# Swaps at a nanobody interface with a SpoVG family protein

The surface this nanobody covers is the edge of a β-strand, the face of a neighboring helix and the acidic loop that follows the helix. It belongs to the target, a SpoVG family protein from Bacillota.

Target sequence: MNRQQNAVRPSESPPMEIEVKIYRPSPKGPVLADASVTLNGCFAIRGVQVREGKNGPFISMPSRQVRGEYRDICFPCTREFKQSFDQAVLNAYRMELTQDMEQPPEEQLEQDGPALGGMTM

Starting nanobody: EVQLLESGGGLVQPGGSLRLSCAASGRTSGIRLMAWFRQAPGKERELVSEITDRGKTKYADSVKGRFTISRDNSKNTLYLQMNSLKPEDTAVYYCNAARKRGISVFNYWGQGTLVTVSS

Co-folded model of the target and the binder:
Amino acid sequence: MNRQQNAVRPSESPPMEIEVKIYRPSPKGPVLADASVTLNGCFAIRGVQVREGKNGPFISMPSRQVRGEYRDICFPCTREFKQSFDQAVLNAYRMELTQDMEQPPEEQLEQDGPALGGMTM
Amino acid sequence: EVQLLESGGGLVQPGGSLRLSCAASGRTSGIRLMAWFRQAPGKERELVSEITDRGKTKYADSVKGRFTISRDNSKNTLYLQMNSLKPEDTAVYYCNAARKRGISVFNYWGQGTLVTVSS
């Protein structure tokens, strides 16, 4: 296995960029937040929710009824990406729930050039 | 785009120490939260510790008193000092960064660094 060493190696596949917007965060369920997720800046998923479950918060994907059963219409289909996706949404939920906005929000919203980050939405 | 590069993992005996580093590069302005996660074989990825750009920290109960998170904002580098290591700390450790731009939160992950604690 080429990956037996410490995981610090040049990337052999680029990680997917996961952008999350959290709406109406709440410390109490059953719905803890609504979310939209954009993958690689080019694919948007709306209708994602953070929900309270028996084993803590979990991510609910948008679904539709098919033959009387609800089925997710989109979802992470590998275990590793599901973990990254779910943690990205949960991280965003925690950040917005704590309202860490008493930390100065770096309002660098207008730039996506050199030395920026907080660019337009 | 933010890229995260972890280093410092390795094999260590129980009771030993390691220090992990994670260098952030690229569009690092707006990184408000950095964290270490870990994933043991056969387990789900779990939060180990997090630190805000103001230095406020949180730790999982299983590592409190043994692990210390810190960050150097001028170098955009995250550290995890791991002391009194136990076999149950064996895992791939992942660096995570959350960058806020307006109402958007962008999440970035490193590729991980392996820590093995065994006799």

Every binding outcome here is computed from a predicted structure, and neither structures nor outcomes are measured. Numbering runs sequentially along each chain, not by an antibody scheme. All swaps are in the binder, and each round starts from the parent sequence, the best design so far.

At the start, the binder's CDR3 loop lies along the strand, with Val105 making a backbone hydrogen bond to target Val20. Framework residues Phe37 and Trp109 rest against target Gln87 on the helix.

## Round 1: serine in place of Ile103, isoleucine in place of Val105, phenylalanine in place of Asn107

If the binder takes on these CDR3 swaps, its engagement with the target is predicted to be enhanced. Asn107 hydrogen-bonds to target Asn91 and the Ala88 backbone. Phe107 instead packs across target Val20, Ala88, Asn91 and Ala92, and its backbone pairs with target Ile18. Ile105 keeps valine's contacts and also reaches target Glu96, while Ser103 gives up most of the packing on target Lys21.

The pose shifts, and framework Arg45 gains a hydrogen bond to target Ser84. Better nonpolar filling between strand and helix may explain the gain, though no swap is isolated. All three carry forward.

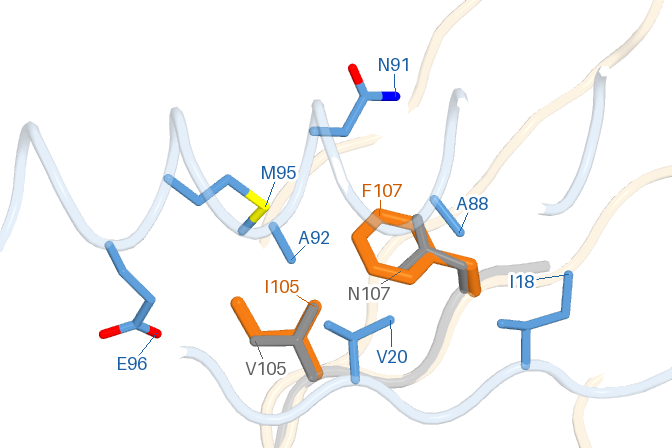
Phenylalanine in place of Asn107 and isoleucine in place of Val105, old side chains gray and new ones orange, with target Val20, Ala88, Asn91 and Met95 in blue. Throughout, dashed lines are the polar contacts of just the one model drawn; the text goes by what most predictions agree on, which may be fewer bonds.

## Round 2: aspartate in place of Ser103, tyrosine in place of Phe107

The predicted effect of this pair on binding is unfavorable. Tyr107 keeps the backbone bond but loses phenylalanine's packing on target Val20 and Ala92, perhaps because a hydroxyl suits that nonpolar spot poorly. Asp103 sits against target Lys21 without forming a salt bridge. The parent sequence stays.

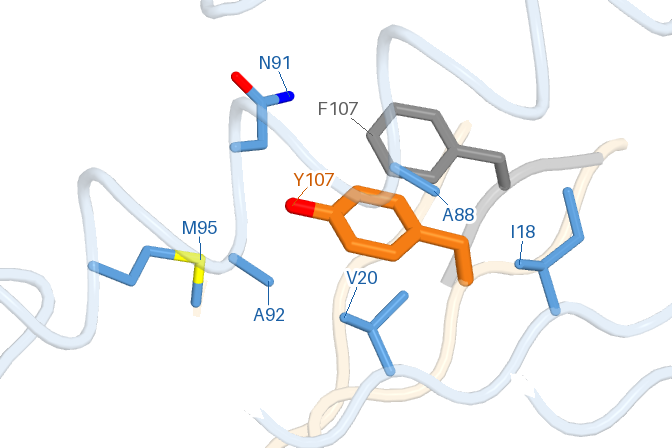
Tyrosine in place of Phe107, with target Val20, Ala88, Asn91 and Ala92.

## Round 3: aspartate in place of Ser104, leucine in place of Phe106

Relative to the parent sequence, this variant is expected to bind far worse. In the parent, Ser104 hydrogen-bonds to target Glu19, and Phe106 lies over target Glu17 and Glu19. The variant cannot be placed reliably, so its contacts are unknown. Charge repulsion from aspartate and loss of the flat ring are both plausible causes.

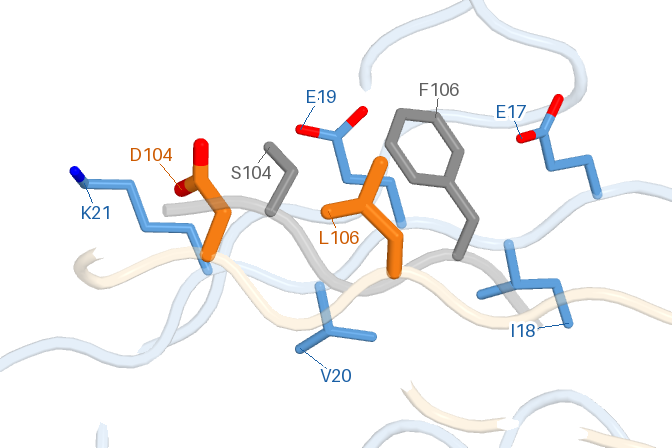
Aspartate in place of Ser104 and leucine in place of Phe106, with target Glu17, Glu19 and Lys21.

## Round 4: valine in place of Ile105, valine in place of Phe107

For this variant, predicted affinity falls below that of the parent sequence. Both backbone bonds to the strand survive, but Val105 no longer reaches target Glu96, and Val107 packs only against target Ala88. The smaller side chains seem to leave the space beside the helix underfilled.

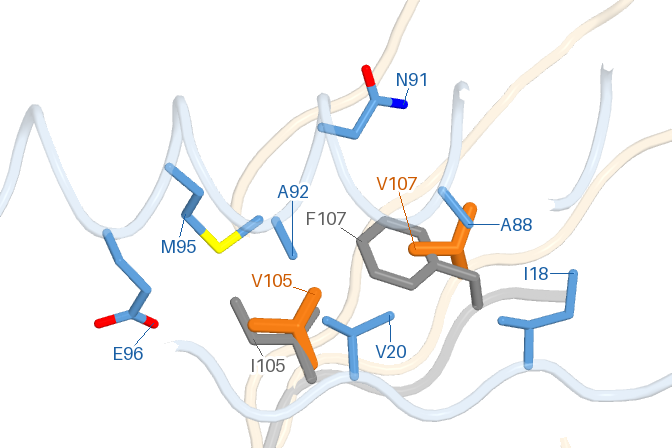
Valine in place of both Ile105 and Phe107, with target Val20, Ala88, Ala92 and Glu96.

## Round 5: arginine in place of Ser104, arginine in place of Ile105

With both arginines, modelled engagement is severely impaired, and no dependable pose emerges. The swaps remove the hydroxyl that bonds to target Glu19 and the branched side chain lying on target Ala92 and Met95. Despite the glutamates nearby, long charged side chains may fit poorly where the two backbones run so close.

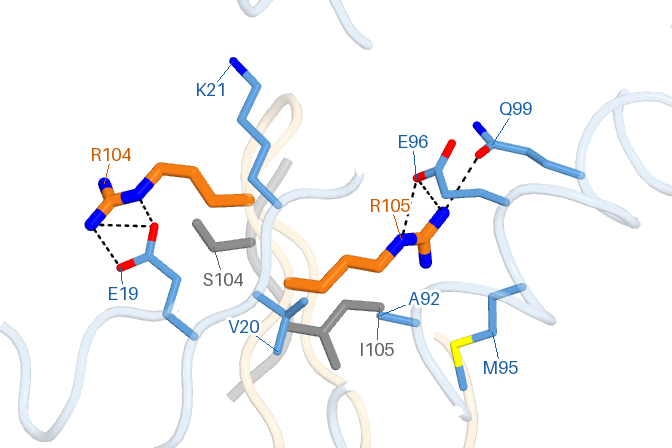
Arginine in place of both Ser104 and Ile105, with target Glu19, Ala92, Met95 and Glu96.

## Round 6: arginine in place of Ser104, tyrosine in place of Phe106

The computed effect on binding is strongly unfavorable. Arg104 trades serine's hydrogen bond for a salt bridge with target Glu19, but also brings its positive charge near target Lys21. Tyr106 loses the packing on target Glu17, and binder Tyr108 loses its hydrogen bond to that residue. The salt bridge apparently cannot offset the disturbance along the strand.

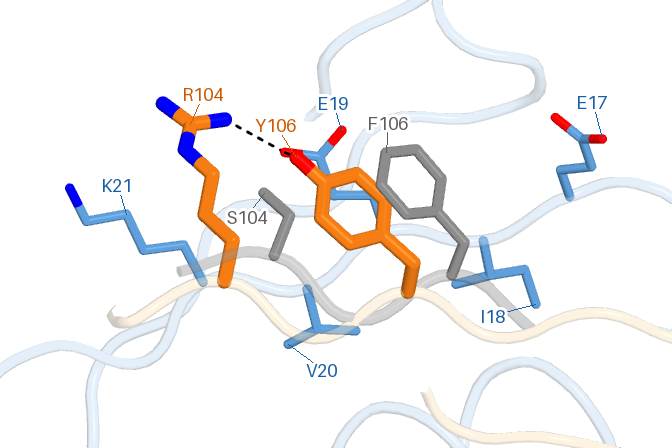
Arginine in place of Ser104 and tyrosine in place of Phe106, with target Glu17, Glu19 and Lys21.

## Round 7: serine in place of Arg32, alanine in place of Ser104, phenylalanine in place of Tyr108

This design is predicted to bind far worse than the parent sequence, and its placement is uncertain. Arg32, in CDR1, only grazes target Met95 in the parent. The other swaps delete the hydroxyls of Ser104 and Tyr108, residues that hydrogen-bond to target Glu19 and Glu17 respectively. Those losses seem the likelier cause.

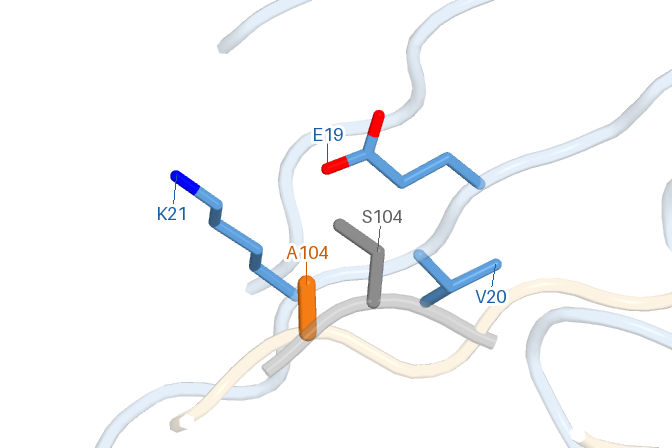
Alanine in place of Ser104, with target Glu19, Val20 and Lys21.

## Round 8: phenylalanine in place of Ser29, arginine in place of Gly102

Predicted affinity rises relative to the parent sequence. Neither old residue has a lasting target contact. Phe29, in CDR1, just brushes target Gln108, and Arg102, in CDR3, finds no steady partner. The pose shifts and binder Ser103 gains a hydrogen bond to target Lys21, but the swapped residues' own contacts do not explain the gain. Both swaps carry forward.

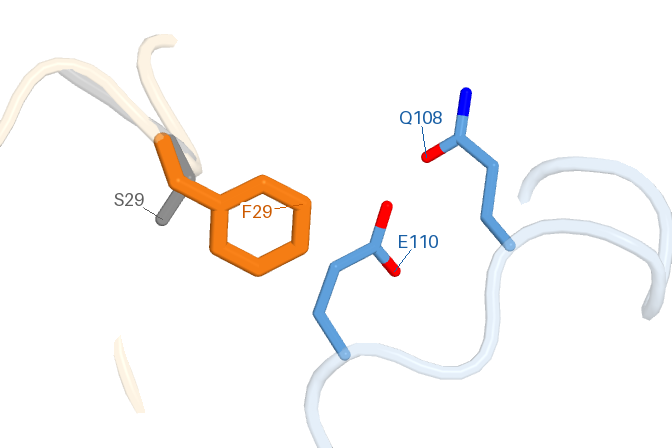
Phenylalanine in place of Ser29, with the old binder laid onto the new pose, beside target Gln108 and Glu110.

## Round 9: asparagine in place of Arg32, tyrosine in place of Phe106

If the binder takes on this pair, its engagement is expected to be greatly impaired. Asn32 loses arginine's faint contact with target Glu102. Tyr106 gains a hydrogen bond to target Glu19 but, as in round 6, comes off target Glu17. These small changes do not account for so large a drop.

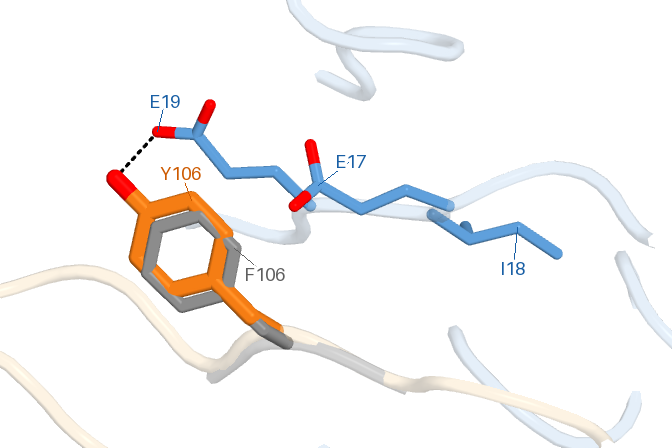
Tyrosine in place of Phe106, with target Glu17, Ile18 and Glu19.

## Round 10: leucine in place of Phe29, isoleucine in place of Phe106, leucine in place of Phe107

The modelled effect on binding is strongly unfavorable, with no trustworthy pose to inspect. Phe29 is peripheral in the parent, whereas Phe106 covers the target's strand glutamates and Phe107 spans strand and helix. All the replacements are hydrophobic, which suggests that size and shape matter as well.

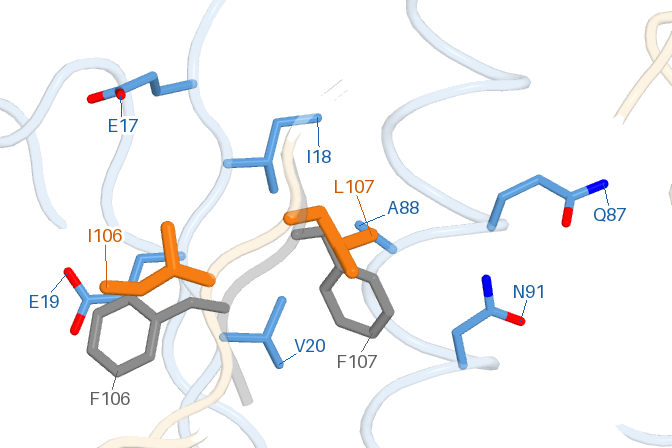
Isoleucine in place of Phe106 and leucine in place of Phe107, with target Glu17, Glu19, Ala88 and Asn91.

## Round 11: valine in place of Ile105, threonine in place of Phe107

Relative to the parent sequence, this pair is predicted to bind worse. Thr107 hydrogen-bonds to target Asn91, as the starting asparagine does, but lacks the ring's reach to target Val20 and Ala92. Val105 again loses target Glu96. Binder Glu50 gains a salt bridge to target Arg94, yet the added polar contacts appear not to repay the lost packing.

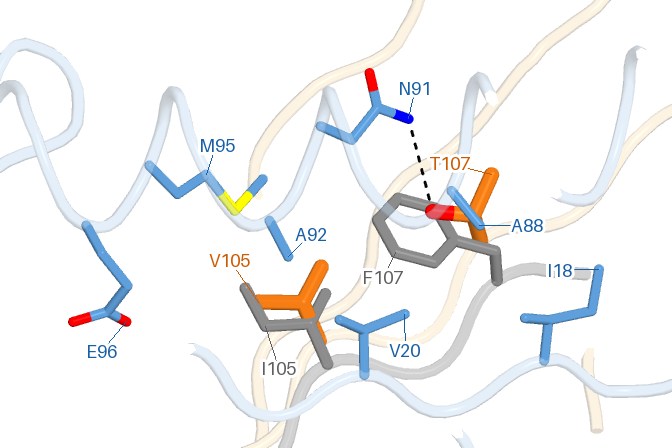
Valine in place of Ile105 and threonine in place of Phe107, with target Val20, Asn91, Ala92 and Glu96.

## Round 12: asparagine in place of Ile105, phenylalanine in place of Tyr108

Computed affinity falls far below that of the parent sequence. Asn105 keeps the backbone pairing and hydrogen-bonds to target Glu96, but leaves target Met95. Phe108 still lies against target Glu17 without tyrosine's hydrogen bond. Either the lost nonpolar contact or the missing hydroxyl could be responsible.

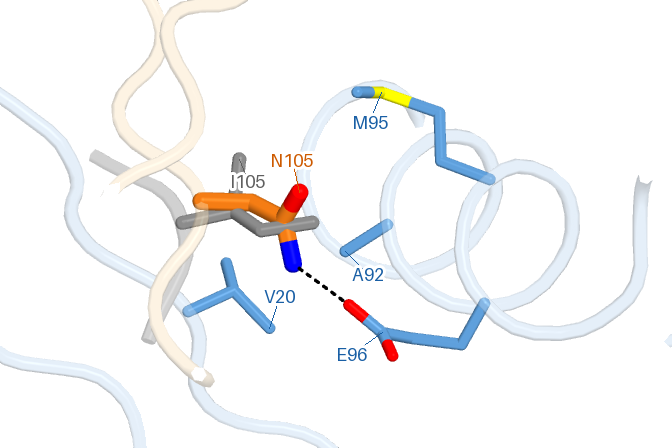
Asparagine in place of Ile105, with target Val20, Ala92, Met95 and Glu96.

## Round 13: aspartate in place of Ser103, tyrosine in place of Phe106, arginine in place of Tyr108

With these swaps, predicted engagement is impaired. Asp103 touches target Lys21 and Arg108 touches target Glu17, but each loses its predecessor's hydrogen bond, and neither forms a salt bridge despite the opposite charges. This time Tyr106 keeps both target glutamates covered and bonds to target Glu19, so the cost may lie with its neighbors.

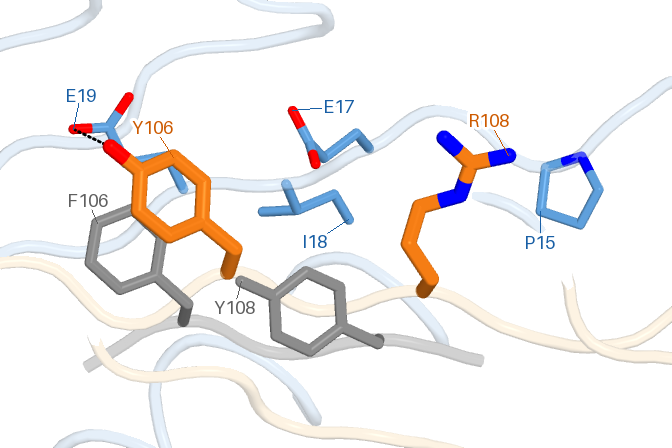
Tyrosine in place of Phe106 and arginine in place of Tyr108, with target Pro15, Glu17 and Glu19.

## Round 14: phenylalanine in place of Arg32, arginine in place of Lys100

The predicted effect on binding is strongly favorable. Lys100, in CDR3, forms a salt bridge with target Glu96. Arg100 keeps it and engages the target's acidic loop too, through a salt bridge to Glu106, a hydrogen bond to Gln103 and a backbone bond with Glu107. Arginine's broad guanidinium group can serve several partners at once, which may explain the gain.

Phe32 only skims target Pro105, where Arg32 skims target Glu102, but its share cannot be separated. In the shifted pose, binder Arg45 gains contacts with target Gln83 and Gln87, and binder Glu50 pairs with target Arg94, while binder Glu44 loses its salt bridge to target Arg79. Both swaps carry forward.

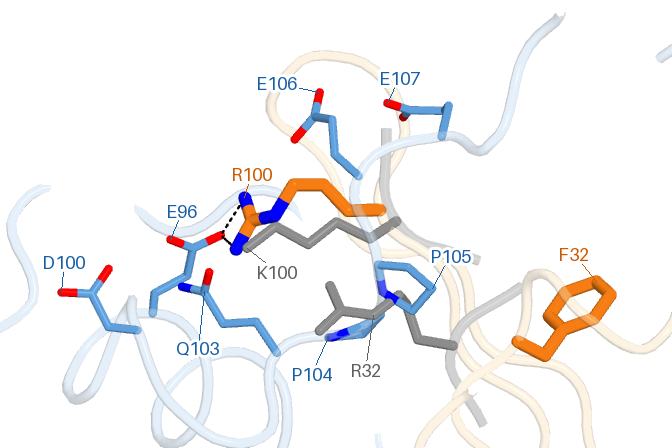
Arginine in place of Lys100 and phenylalanine in place of Arg32, with target Glu96, Gln103, Pro105, Glu106 and Glu107.

## Round 15: alanine in place of Asp53, tyrosine in place of Arg99, tryptophan in place of Phe107

This variant is expected to bind worse than the parent sequence. Trp107 keeps phenylalanine's contacts, adding packing on target Ile18 and a hydrogen bond to the backbone of target Ala88. However, Ala53 in CDR2 loses target Pro105, and position 99 remains marginal. Binder Glu50 parts from target Arg94, and binder Ile105 from target Glu96. The bulkier ring may displace the binder, or the loss of Asp53 may matter more.

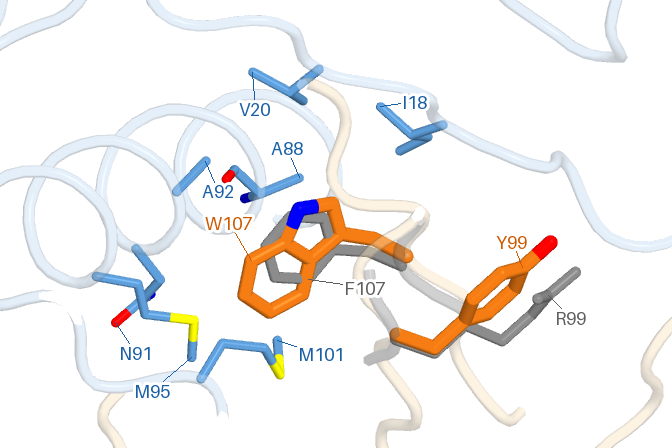
Tryptophan in place of Phe107 and tyrosine in place of Arg99, with target Ile18, Ala88, Met95 and Met101.

## Round 16: leucine in place of Phe32, glutamate in place of Leu33, asparagine in place of Thr52

Modelled affinity falls relative to the parent sequence. Leu33, in CDR1, packs against target Met95 and Pro104, whereas Glu33 hardly reaches the methionine. Positions 32 and 52 lose their faint contacts, and binder Glu50 again loses its salt bridge. A carboxylate facing a nonpolar patch is a plausible cause.

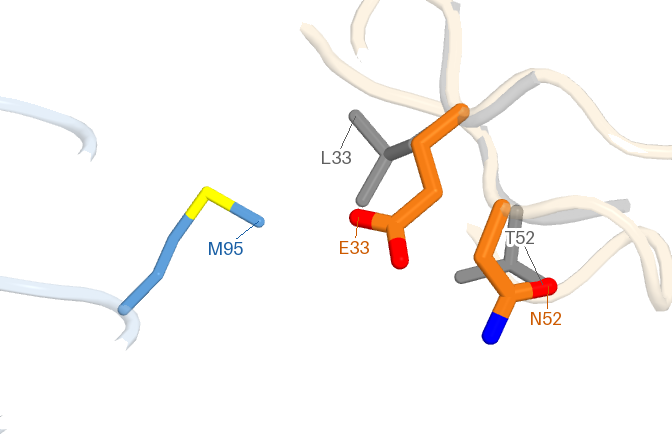
Glutamate in place of Leu33 and asparagine in place of Thr52, with the old binder laid onto the new pose, beside target Met95.

## Round 17: arginine in place of Phe32, valine in place of Phe106

If the binder takes on these swaps, its engagement is predicted to be impaired. Val106 keeps target Glu19 but loses target Glu17, and Arg32 only grazes target Met95 and Gln103. Binder Arg101 gains a salt bridge to target Glu19, while some contacts with target Gln87, Arg94 and Glu96 drop away. Reduced cover on the strand and a looser fit on the helix may both contribute. The parent sequence stays.

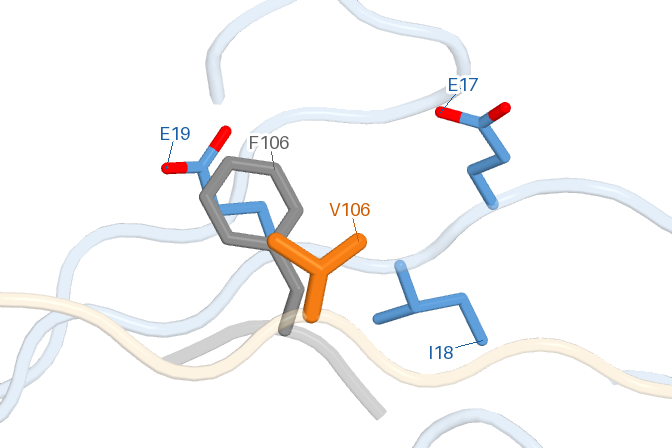
Valine in place of Phe106, with target Glu17, Ile18 and Glu19.

## The resulting design and what the target favors

The best design is that of round 14, which includes the swaps of rounds 1 and 8. It is predicted to bind far better than the start, with a confidently modelled interface.

Final nanobody: EVQLLESGGGLVQPGGSLRLSCAASGRTFGIFLMAWFRQAPGKERELVSEITDRGKTKYADSVKGRFTISRDNSKNTLYLQMNSLKPEDTAVYYCNAARRRRSSIFFYWGQGTLVTVSS

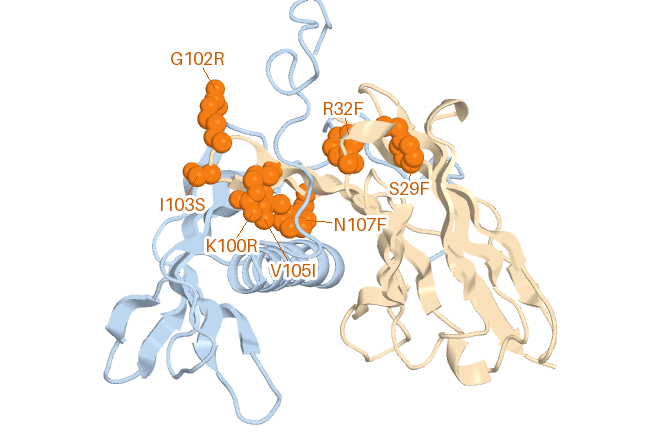
The whole final complex, target pale blue and binder pale orange, with side chains that differ from the start as orange spheres.

The predictions favor a CDR3 that pairs its backbone with target Ile18 and Val20 and fills the space between strand and helix with isoleucine at 105 and phenylalanine at 107. Along the strand's charged face they favor Ser103, Ser104 and Tyr108, hydrogen-bonded to target Lys21, Glu19 and Glu17 respectively, with Phe106 lying across the glutamates. Around this core, they favor Arg100 reaching the acidic loop, nonpolar Leu33 against target Met95, and framework contacts along the helix.

Because swaps always come in groups, each preference is an inference. The predictions disfavor designs that replace Ser104 or Phe106, put a smaller, polar or charged residue at 105, remove the hydroxyl at 108, or exchange Phe107, even for another aromatic. A new hydrogen bond or salt bridge does not by itself improve predicted binding when it comes at the expense of this core.